# Nanobody mutations against a Bacillota transcriptional regulator

The target was a transcriptional regulator from Bacillota, or possibly one domain of it.

Target sequence: MLDSQLHFLLLRCYNNTSRLVSQRTQKVGLLSGQPKILECLLDQDGRTPKELGLMCALDKSTITSLLAKMERQELVRRVTQDSDRRSVRIYLTDLGREKAYQVIEIFHDVDEMALQGLSQEERGALIQSLQSVLKSLEGITHA

Starting nanobody, numbered sequentially along the chain: QVQLQESGGGLVQAGGSLRLSCAASGNISSFIYIGWYRQAPGKEREFVAAILSRGTTYYADSVKGRFTISRDNAKNTVYLQMNSLKPEDTAVYYCASKALEYWGQGTQVTVSS

Modelled complex:
């Protein structure tokens, strides 16, 4: 009964929502991984590449590659510290901010498709339960 | 075709308030977002606030807690309520939409110390 196991449901839900998101973000000119970086920067601009990797659950090599591509696409810009060129912060450009708004609307649409069979009360309970699970997992991985 | 018209600018003392309006000639709900931008003399235009079609709002760090963006679909208008104004808020304010393709002509806001 895999469909009653938490790890299996998380895998299948993630894979299916990721596919739906990718189908839509490709149409607005975004590559895999870029939507997550845009969402993270819209939440809080001026993050370091290391902070983005941690917040967006992406490894260092992936973040480095994606940021280089996003810079060439004029979605982000780098601001260096005066005293240390290796200490950079990443900011959205106006184009990047525009794309991030499109990403937020795509995420909302995919969430609605996933949740359409649930009442508002059921959606609230599901979100609260998932937040509790996430808090438990983060407590272990930080320990 | 959408035309955007800003109004509500003026001179105000530091600590004061103004409300800017962005009236649209077309259906405002057809855009993903409407945003406010500002440009001070000799500076680049900068983002201030945006409201998405579903009502989600975003703010530049420099205005968070002081400015509120809102929308009235019946009047086809977006508002920017600016409280606790500072001299650094002095600029021409523009509303814009759709990859910054649609802009108004701007309204001057001057905050005296």
């Amino acid at each position: 009964m895999l469909d009653s196991q938490l790890h299996f449901l998380l895998l299948r839900c993630y894979n299916n929502t990721s596919r739906l998101v990718s189908q839509r973000t490709q149409k607005v000119g975004l590559l895999s991984g870029q939507p997550k970086i845009l969402e993270c920067l819209l939440d809080q601009d001026g993050r370091t590449p290391k902070e983005l990797g941690l917040m967006c659950a992406l490894d260092k090599s992936t973040i480095t590659s994606l940021l280089a591509k996003m810079e060439r696409q004029e979605l982000v810009r780098r601001v260096t510290q005066d005293s240390d060129r290796r200490s950079v912060r990443i900011y959205l450009t106006d184009l990047g901010r525009e794309k991030a708004y499109q990403v937020i609307e795509i995420f909302h649409d995919v969430d609605e498709m996933a949740l359409q069979g649930l009442s508002q009360e059921e959606r609230g309970a599901l979100i609260q339960s998932l937040q509790s699970v996430l808090k438990s997992l983060e407590g272990i991985t930080h320990a | 075709q959408v035309q955007l018209q800003e109004s509500g600018g003026g001179l105000v003392q530091a600590g004061g308030s103004l409300r800017l309006s962005c009236a649209a000639s077309g259906n405002i709900s057809s855009f993903i977002y409407i945003g406010w931008y500002r440009q001070a003399p000799g500076k680049e235009r900068e983002f201030v606030a945006a409201i998405l079609s579903r009502g989600t709002t975003y703010y530049a760090d420099s205005v968070k807690g002081r400015f509120t963006i809102s929308r009235d679909n019946a009047k086809n208008t977006v508002y920017l309520q600016m409280n606790s104004l500072k001299p650094e808020d002095t600029a021409v304010y523009y509303c814009a939409s759709k990859a910054l393709e649609y802009w108004g002509q701007g309204t001057q806001v001057t905050v005296s110390s």

All structures and binding effects described here came from computation, not measurement.

## Ala99Leu and Leu100His

In the binder's CDR3, Ala99 lay against target Glu98 and made a backbone hydrogen bond to it, while Leu100 touched target Asp94. With Ala99Leu and Leu100His, predicted engagement with the target faded. The candidate had no reliable pose, leaving the cause unclear, and the starting design remained the incumbent.

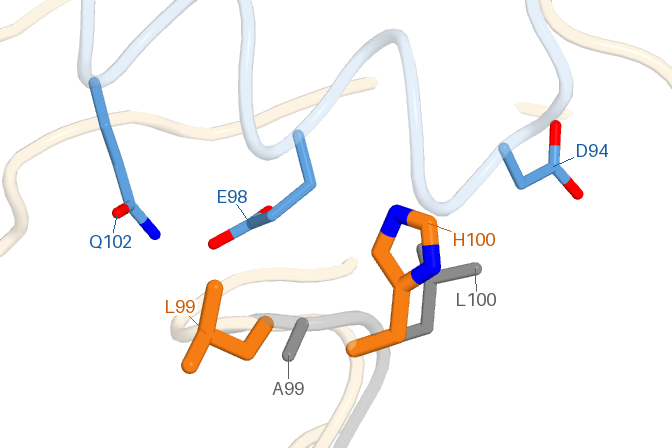
Ala99Leu and Leu100His are overlaid on the incumbent's pose, with old side chains gray, new ones orange, and target Asp94, Glu98 and Gln102 blue. Here and below, any dashes link polar atoms that lie close in one sampled model; some don't hold up in repeat predictions, and the text doesn't count them.

## Leu52Arg and Arg54Lys

In CDR2, Leu52 packed against target Tyr101 and Ile104, while Arg54 formed salt bridges with target Glu105 and Asp109 and a hydrogen bond with His108. The computed verdict on Leu52Arg with Arg54Lys was strongly detrimental. No dependable pose emerged. Lysine preserved the charge at 54, so putting arginine against a hydrophobic patch seemed the likelier problem.

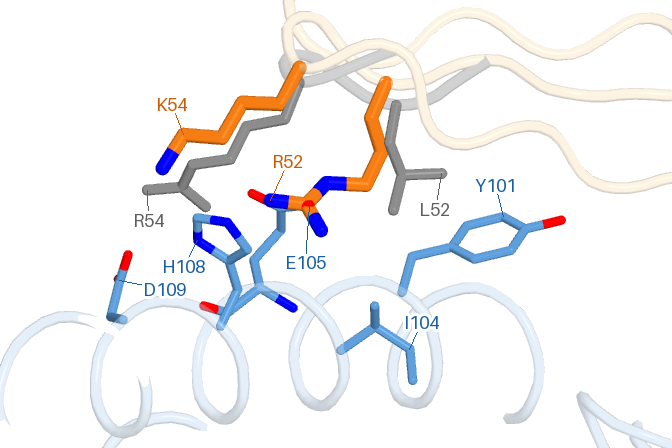
Leu52Arg and Arg54Lys are overlaid on the incumbent's pose beside target Tyr101, Ile104, Glu105, His108 and Asp109.

## Tyr33Arg and Arg54Gln

Tyr33 in CDR1 hydrogen-bonded to target Glu98 and rested against Tyr101, while binder Arg54 paired with two target carboxylates. The Tyr33Arg, Arg54Gln candidate was expected to show far weaker binding than the incumbent. It could not be placed with confidence. Losing the aromatic ring, the salt bridges or both may have been responsible.

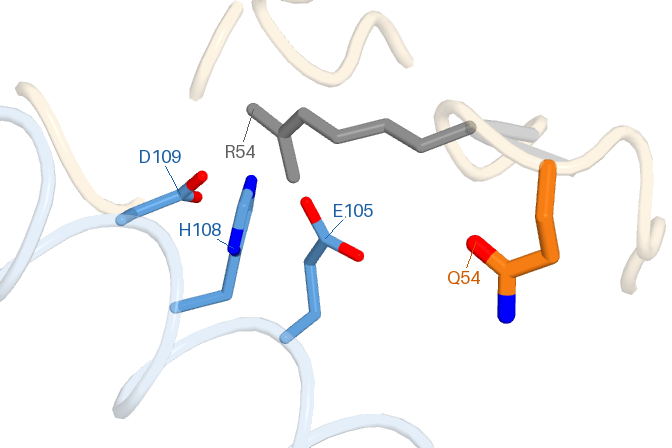
Arg54Gln is shown with target Glu105, His108 and Asp109.

## Ser53Asn and Arg54Asn

Ser53 in CDR2 only grazed target Glu105, one of the salt-bridge partners of binder Arg54. Carrying Ser53Asn and Arg54Asn, the binder was predicted to bind far worse than the incumbent. Its pose was uncertain. A short, neutral amide at 54 plausibly suited the acidic patch poorly, though neither mutation was tested alone.

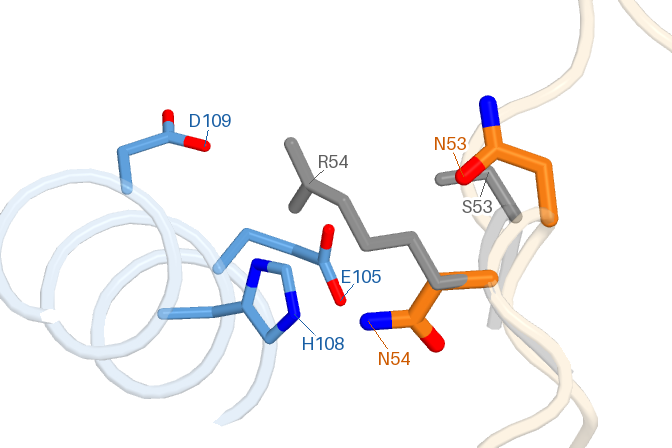
Ser53Asn and Arg54Asn are overlaid on the incumbent's pose near target Glu105, His108 and Asp109.

## Ile32Leu and Lys98Val

Ile32 in CDR1 contacted target Tyr101 and Gln102, and Lys98 in CDR3 brushed target Glu98. Ile32Leu with Lys98Val was predicted to leave the binder better able to bind, and both were carried forward.

Leu32 only skimmed target Gln102, but Val98 settled against target Asp94 and Leu95 and made a backbone hydrogen bond to Glu98. Framework Tyr37 and Phe47 gained contacts with target Asp94 and Tyr101, respectively. Binder Tyr33 lost its hydrogen bond, Tyr58 left target Leu42, and Leu100 left target Asp94. Compact valine may have let the binder reseat on the helix, although its contribution was not isolated.

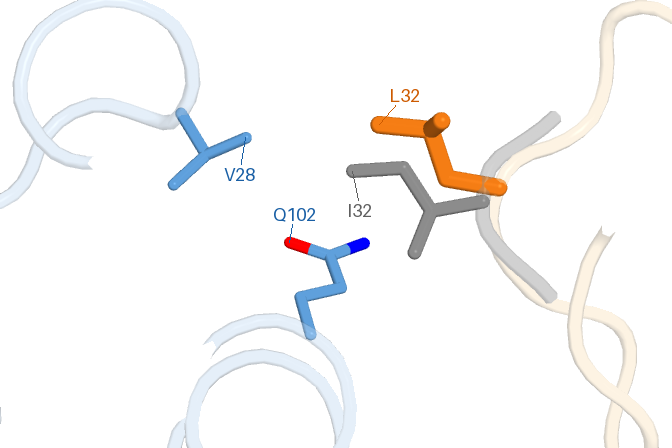
Ile32Leu is shown near target Val28 and Gln102, with the old binder overlaid on the new pose.

## Tyr58Phe

Tyr58 in CDR2 leaned on target Tyr101. With Tyr58Phe, modelled engagement with the target intensified, making this candidate the incumbent. Phe58 kept that contact and added target Ile104. Removing the hydroxyl probably let the ring fit this hydrophobic patch better.

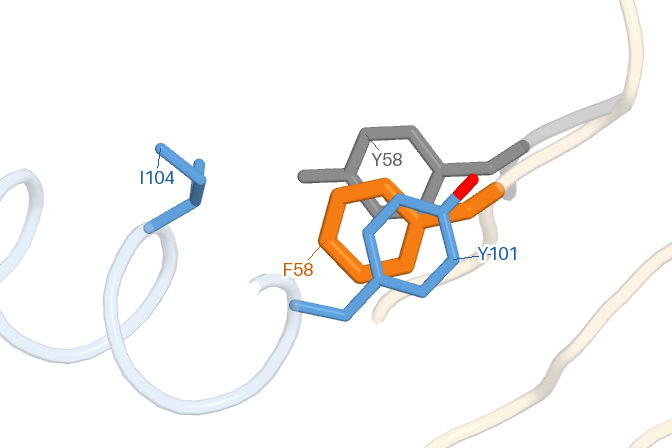
Tyr58Phe is shown with target Tyr101 and Ile104.

## Ala99Asn

Ala99 in CDR3 held target Glu98 through a backbone hydrogen bond. The computed verdict on Ala99Asn was strongly detrimental. Asn99 kept that bond and added one to target Lys99. However, binder Leu100 replaced Val98 against target Asp94 and Leu95, and Val98 lost its backbone hydrogen bond. The larger side chain apparently shifted the loop at a cost the new bond could not repay.

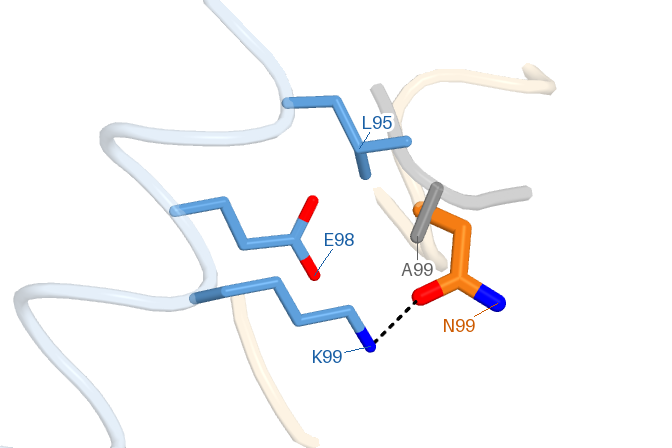
Ala99Asn is shown with target Leu95, Glu98 and Lys99.

## Thr56Ser and Ala99Asn

Thr56 in CDR2 hydrogen-bonded to target Glu105, as the backbone of binder Ala99 did to target Glu98. The Thr56Ser, Ala99Asn candidate was expected to show much weaker binding than the incumbent. Ser56 preserved its bond, while Asn99 again reached target Lys99 and binder Val98 lost the same contacts. Ala99Asn probably explained the result, having done similar damage alone.

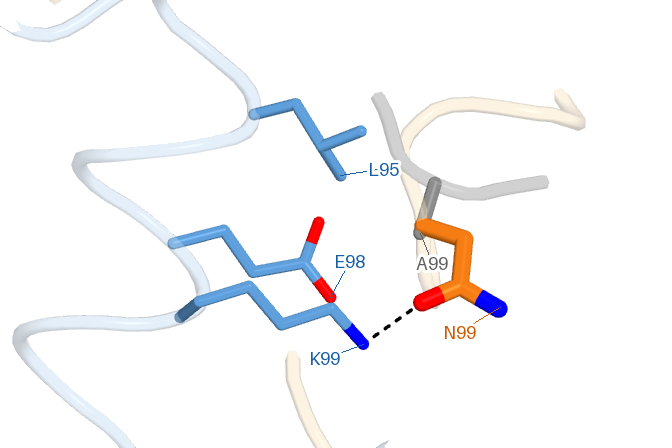
Ala99Asn appears beside target Leu95, Glu98 and Lys99.

## Leu52His and Arg54His

Binder Leu52 now lay across target Tyr101, Gln102 and Glu105, and Arg54 still bridged to target Glu105 and Asp109. Carrying Leu52His and Arg54His, the binder was predicted to bind far worse than the incumbent. No trustworthy pose resulted. Histidine, being polar and mostly uncharged at neutral pH, may have replaced neither leucine's packing nor arginine's charge.

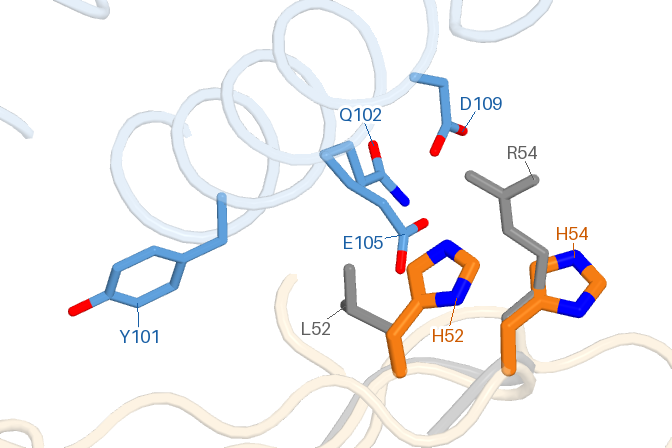
Leu52His and Arg54His are overlaid on the incumbent's pose beside target Tyr101, Gln102, Glu105 and Asp109.

## Ile34Val and Ala99Asn

Ile34 in CDR1 had no persistent target contact, while Ala99 made its backbone bond to target Glu98. Ile34Val with Ala99Asn was predicted to leave the binder much less able to bind.

Val34 stayed out of the interface, and Asn99 bonded to target Lys99. Binder Ala50 and Leu100 gained contacts, but Thr56, Phe58 and Val98 lost their interactions with target Glu105, Ile104 and Asp94, respectively. Asparagine was again the likely cause.

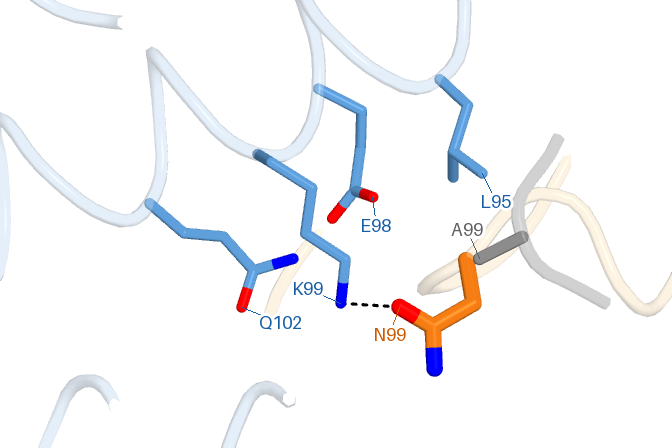
Ala99Asn is shown with target Leu95, Glu98, Lys99 and Gln102.

## Thr56Ser

Binder Thr56 offered a hydrogen bond to target Glu105. With Thr56Ser alone, predicted engagement remained about steady, and the incumbent kept threonine. Ser56 retained the bond and added packing and a backbone hydrogen bond to the same glutamate. These brought no clear gain, suggesting that the shared hydroxyl mattered more than threonine's methyl group.

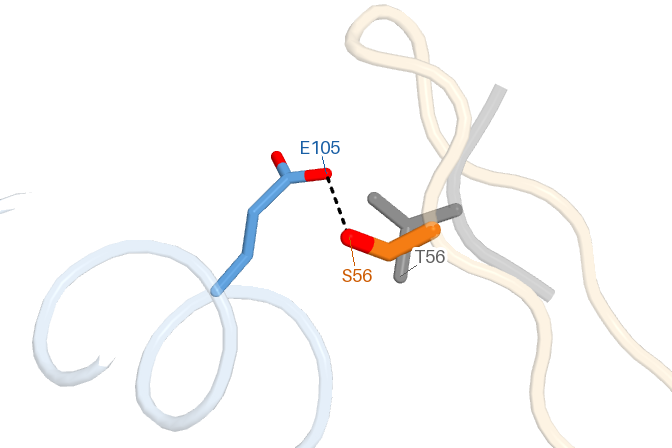
Thr56Ser is shown with target Glu105.

## Ala99Asn and Leu100Ser

In CDR3, Ala99 bonded to target Glu98, whereas Leu100 no longer touched the target consistently. The computed verdict on Ala99Asn with Leu100Ser was strongly detrimental. The pose was too uncertain to assign contacts, but a smaller, polar neighbour evidently did not rescue Asn99.

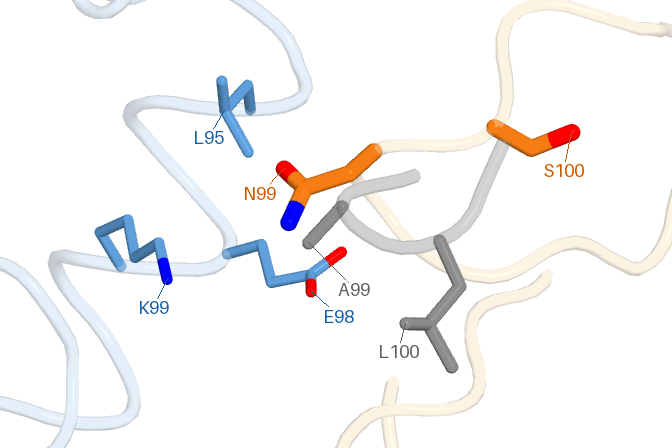
Ala99Asn and Leu100Ser are overlaid on the incumbent's pose near target Leu95, Glu98 and Lys99.

## Phe58Tyr and Val98Tyr

Binder Phe58 rested on target Tyr101 and Ile104, while Val98 contacted target Asp94, Leu95 and Glu98. The Phe58Tyr, Val98Tyr candidate was expected to show far weaker binding than the incumbent. It lacked a convincing pose. Restoring the hydroxyl at 58 presumably undid the earlier gain, and a bulky ring at 98 may also have crowded the helix.

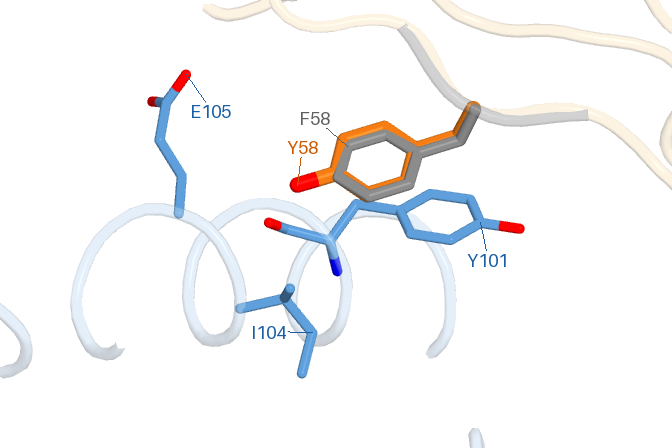
Phe58Tyr is overlaid on the incumbent's pose beside target Tyr101, Ile104 and Glu105.

## Phe31Leu and Arg54Lys

Phe31 in CDR1 made no lasting target contact, while Arg54 paired with target Glu105 and Asp109. Carrying Phe31Leu and Arg54Lys, the binder was predicted to bind better than the incumbent, and both mutations were kept.

Leu31 also stayed out of the interface. Lys54 still lay against target Glu105 but formed a salt bridge only with Asp109, and binder Thr56 gained packing against Glu105. Lysine seemed sufficient for the acidic patch, but the contacts did not clearly explain the gain or show which mutation caused it.

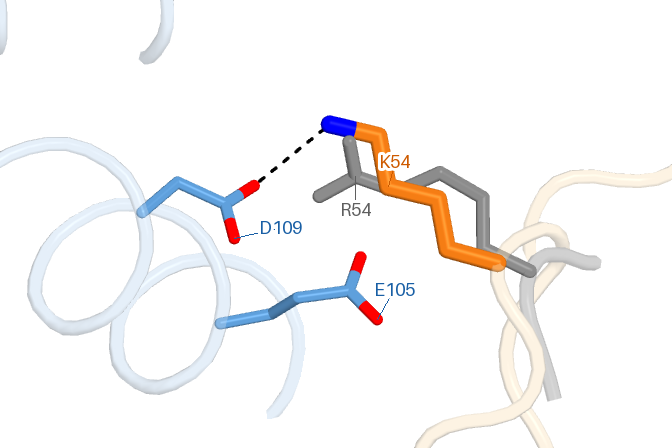
Arg54Lys is shown with target Glu105 and Asp109.

## Lys54Gly and Thr56Gly

Binder Lys54 paired with target Asp109, Thr56 hydrogen-bonded to target Glu105, and both packed against that glutamate. Lys54Gly with Thr56Gly was predicted to leave the binder far less able to bind. No pose was well supported. Removing both side chains probably cost these interactions and may have loosened CDR2.

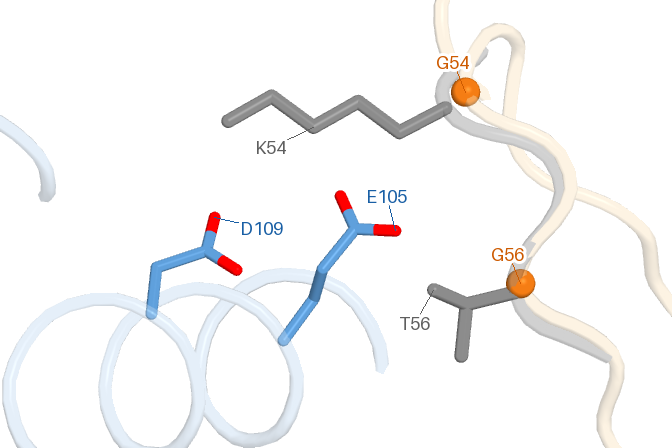
Lys54Gly and Thr56Gly are overlaid on the incumbent's pose near target Glu105 and Asp109.

## Phe31Leu, Ile32Leu, Arg54Lys, Tyr58Phe and Lys98Val together

The best design carried these five mutations. Its predicted binding was far better than the starting nanobody's, with moderate confidence in the modelled interface.

Final sequence: QVQLQESGGGLVQAGGSLRLSCAASGNISSLLYIGWYRQAPGKEREFVAAILSKGTTFYADSVKGRFTISRDNAKNTVYLQMNSLKPEDTAVYYCASVALEYWGQGTQVTVSS

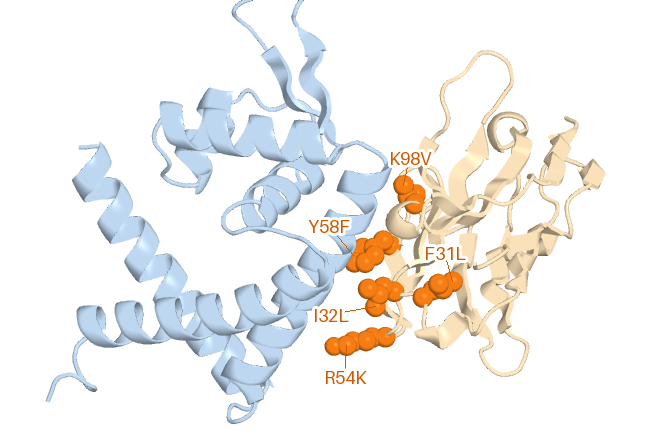
The final complex is shown with the target pale blue, the binder pale orange and the mutated side chains as orange spheres.

The predictions favored a binder matched to the target's helical stretch from Asp94 to Asp109. In the middle, target Tyr101 and Ile104 suited nonpolar partners: binder Phe47, Leu52 and Phe58, with phenylalanine preferred over tyrosine at 58. Toward target Glu105 and Asp109, the better designs had a long, positive side chain at binder position 54 and a small hydroxyl-bearing one at 56.

At the other end, the predictions favored compact binder residues, Val98 and Ala99, whose backbones bonded to target Glu98. Binder Tyr33 packed against that glutamate, while framework Tyr37 touched target Asp94 and Arg45 formed a salt bridge with it.

The clearest mutation to avoid was Ala99Asn, despite its extra hydrogen bond. Evidence from paired mutations also argued against removing the binder's charge at 54, placing polar or charged residues at 52, or adding bulk at 98 or 99.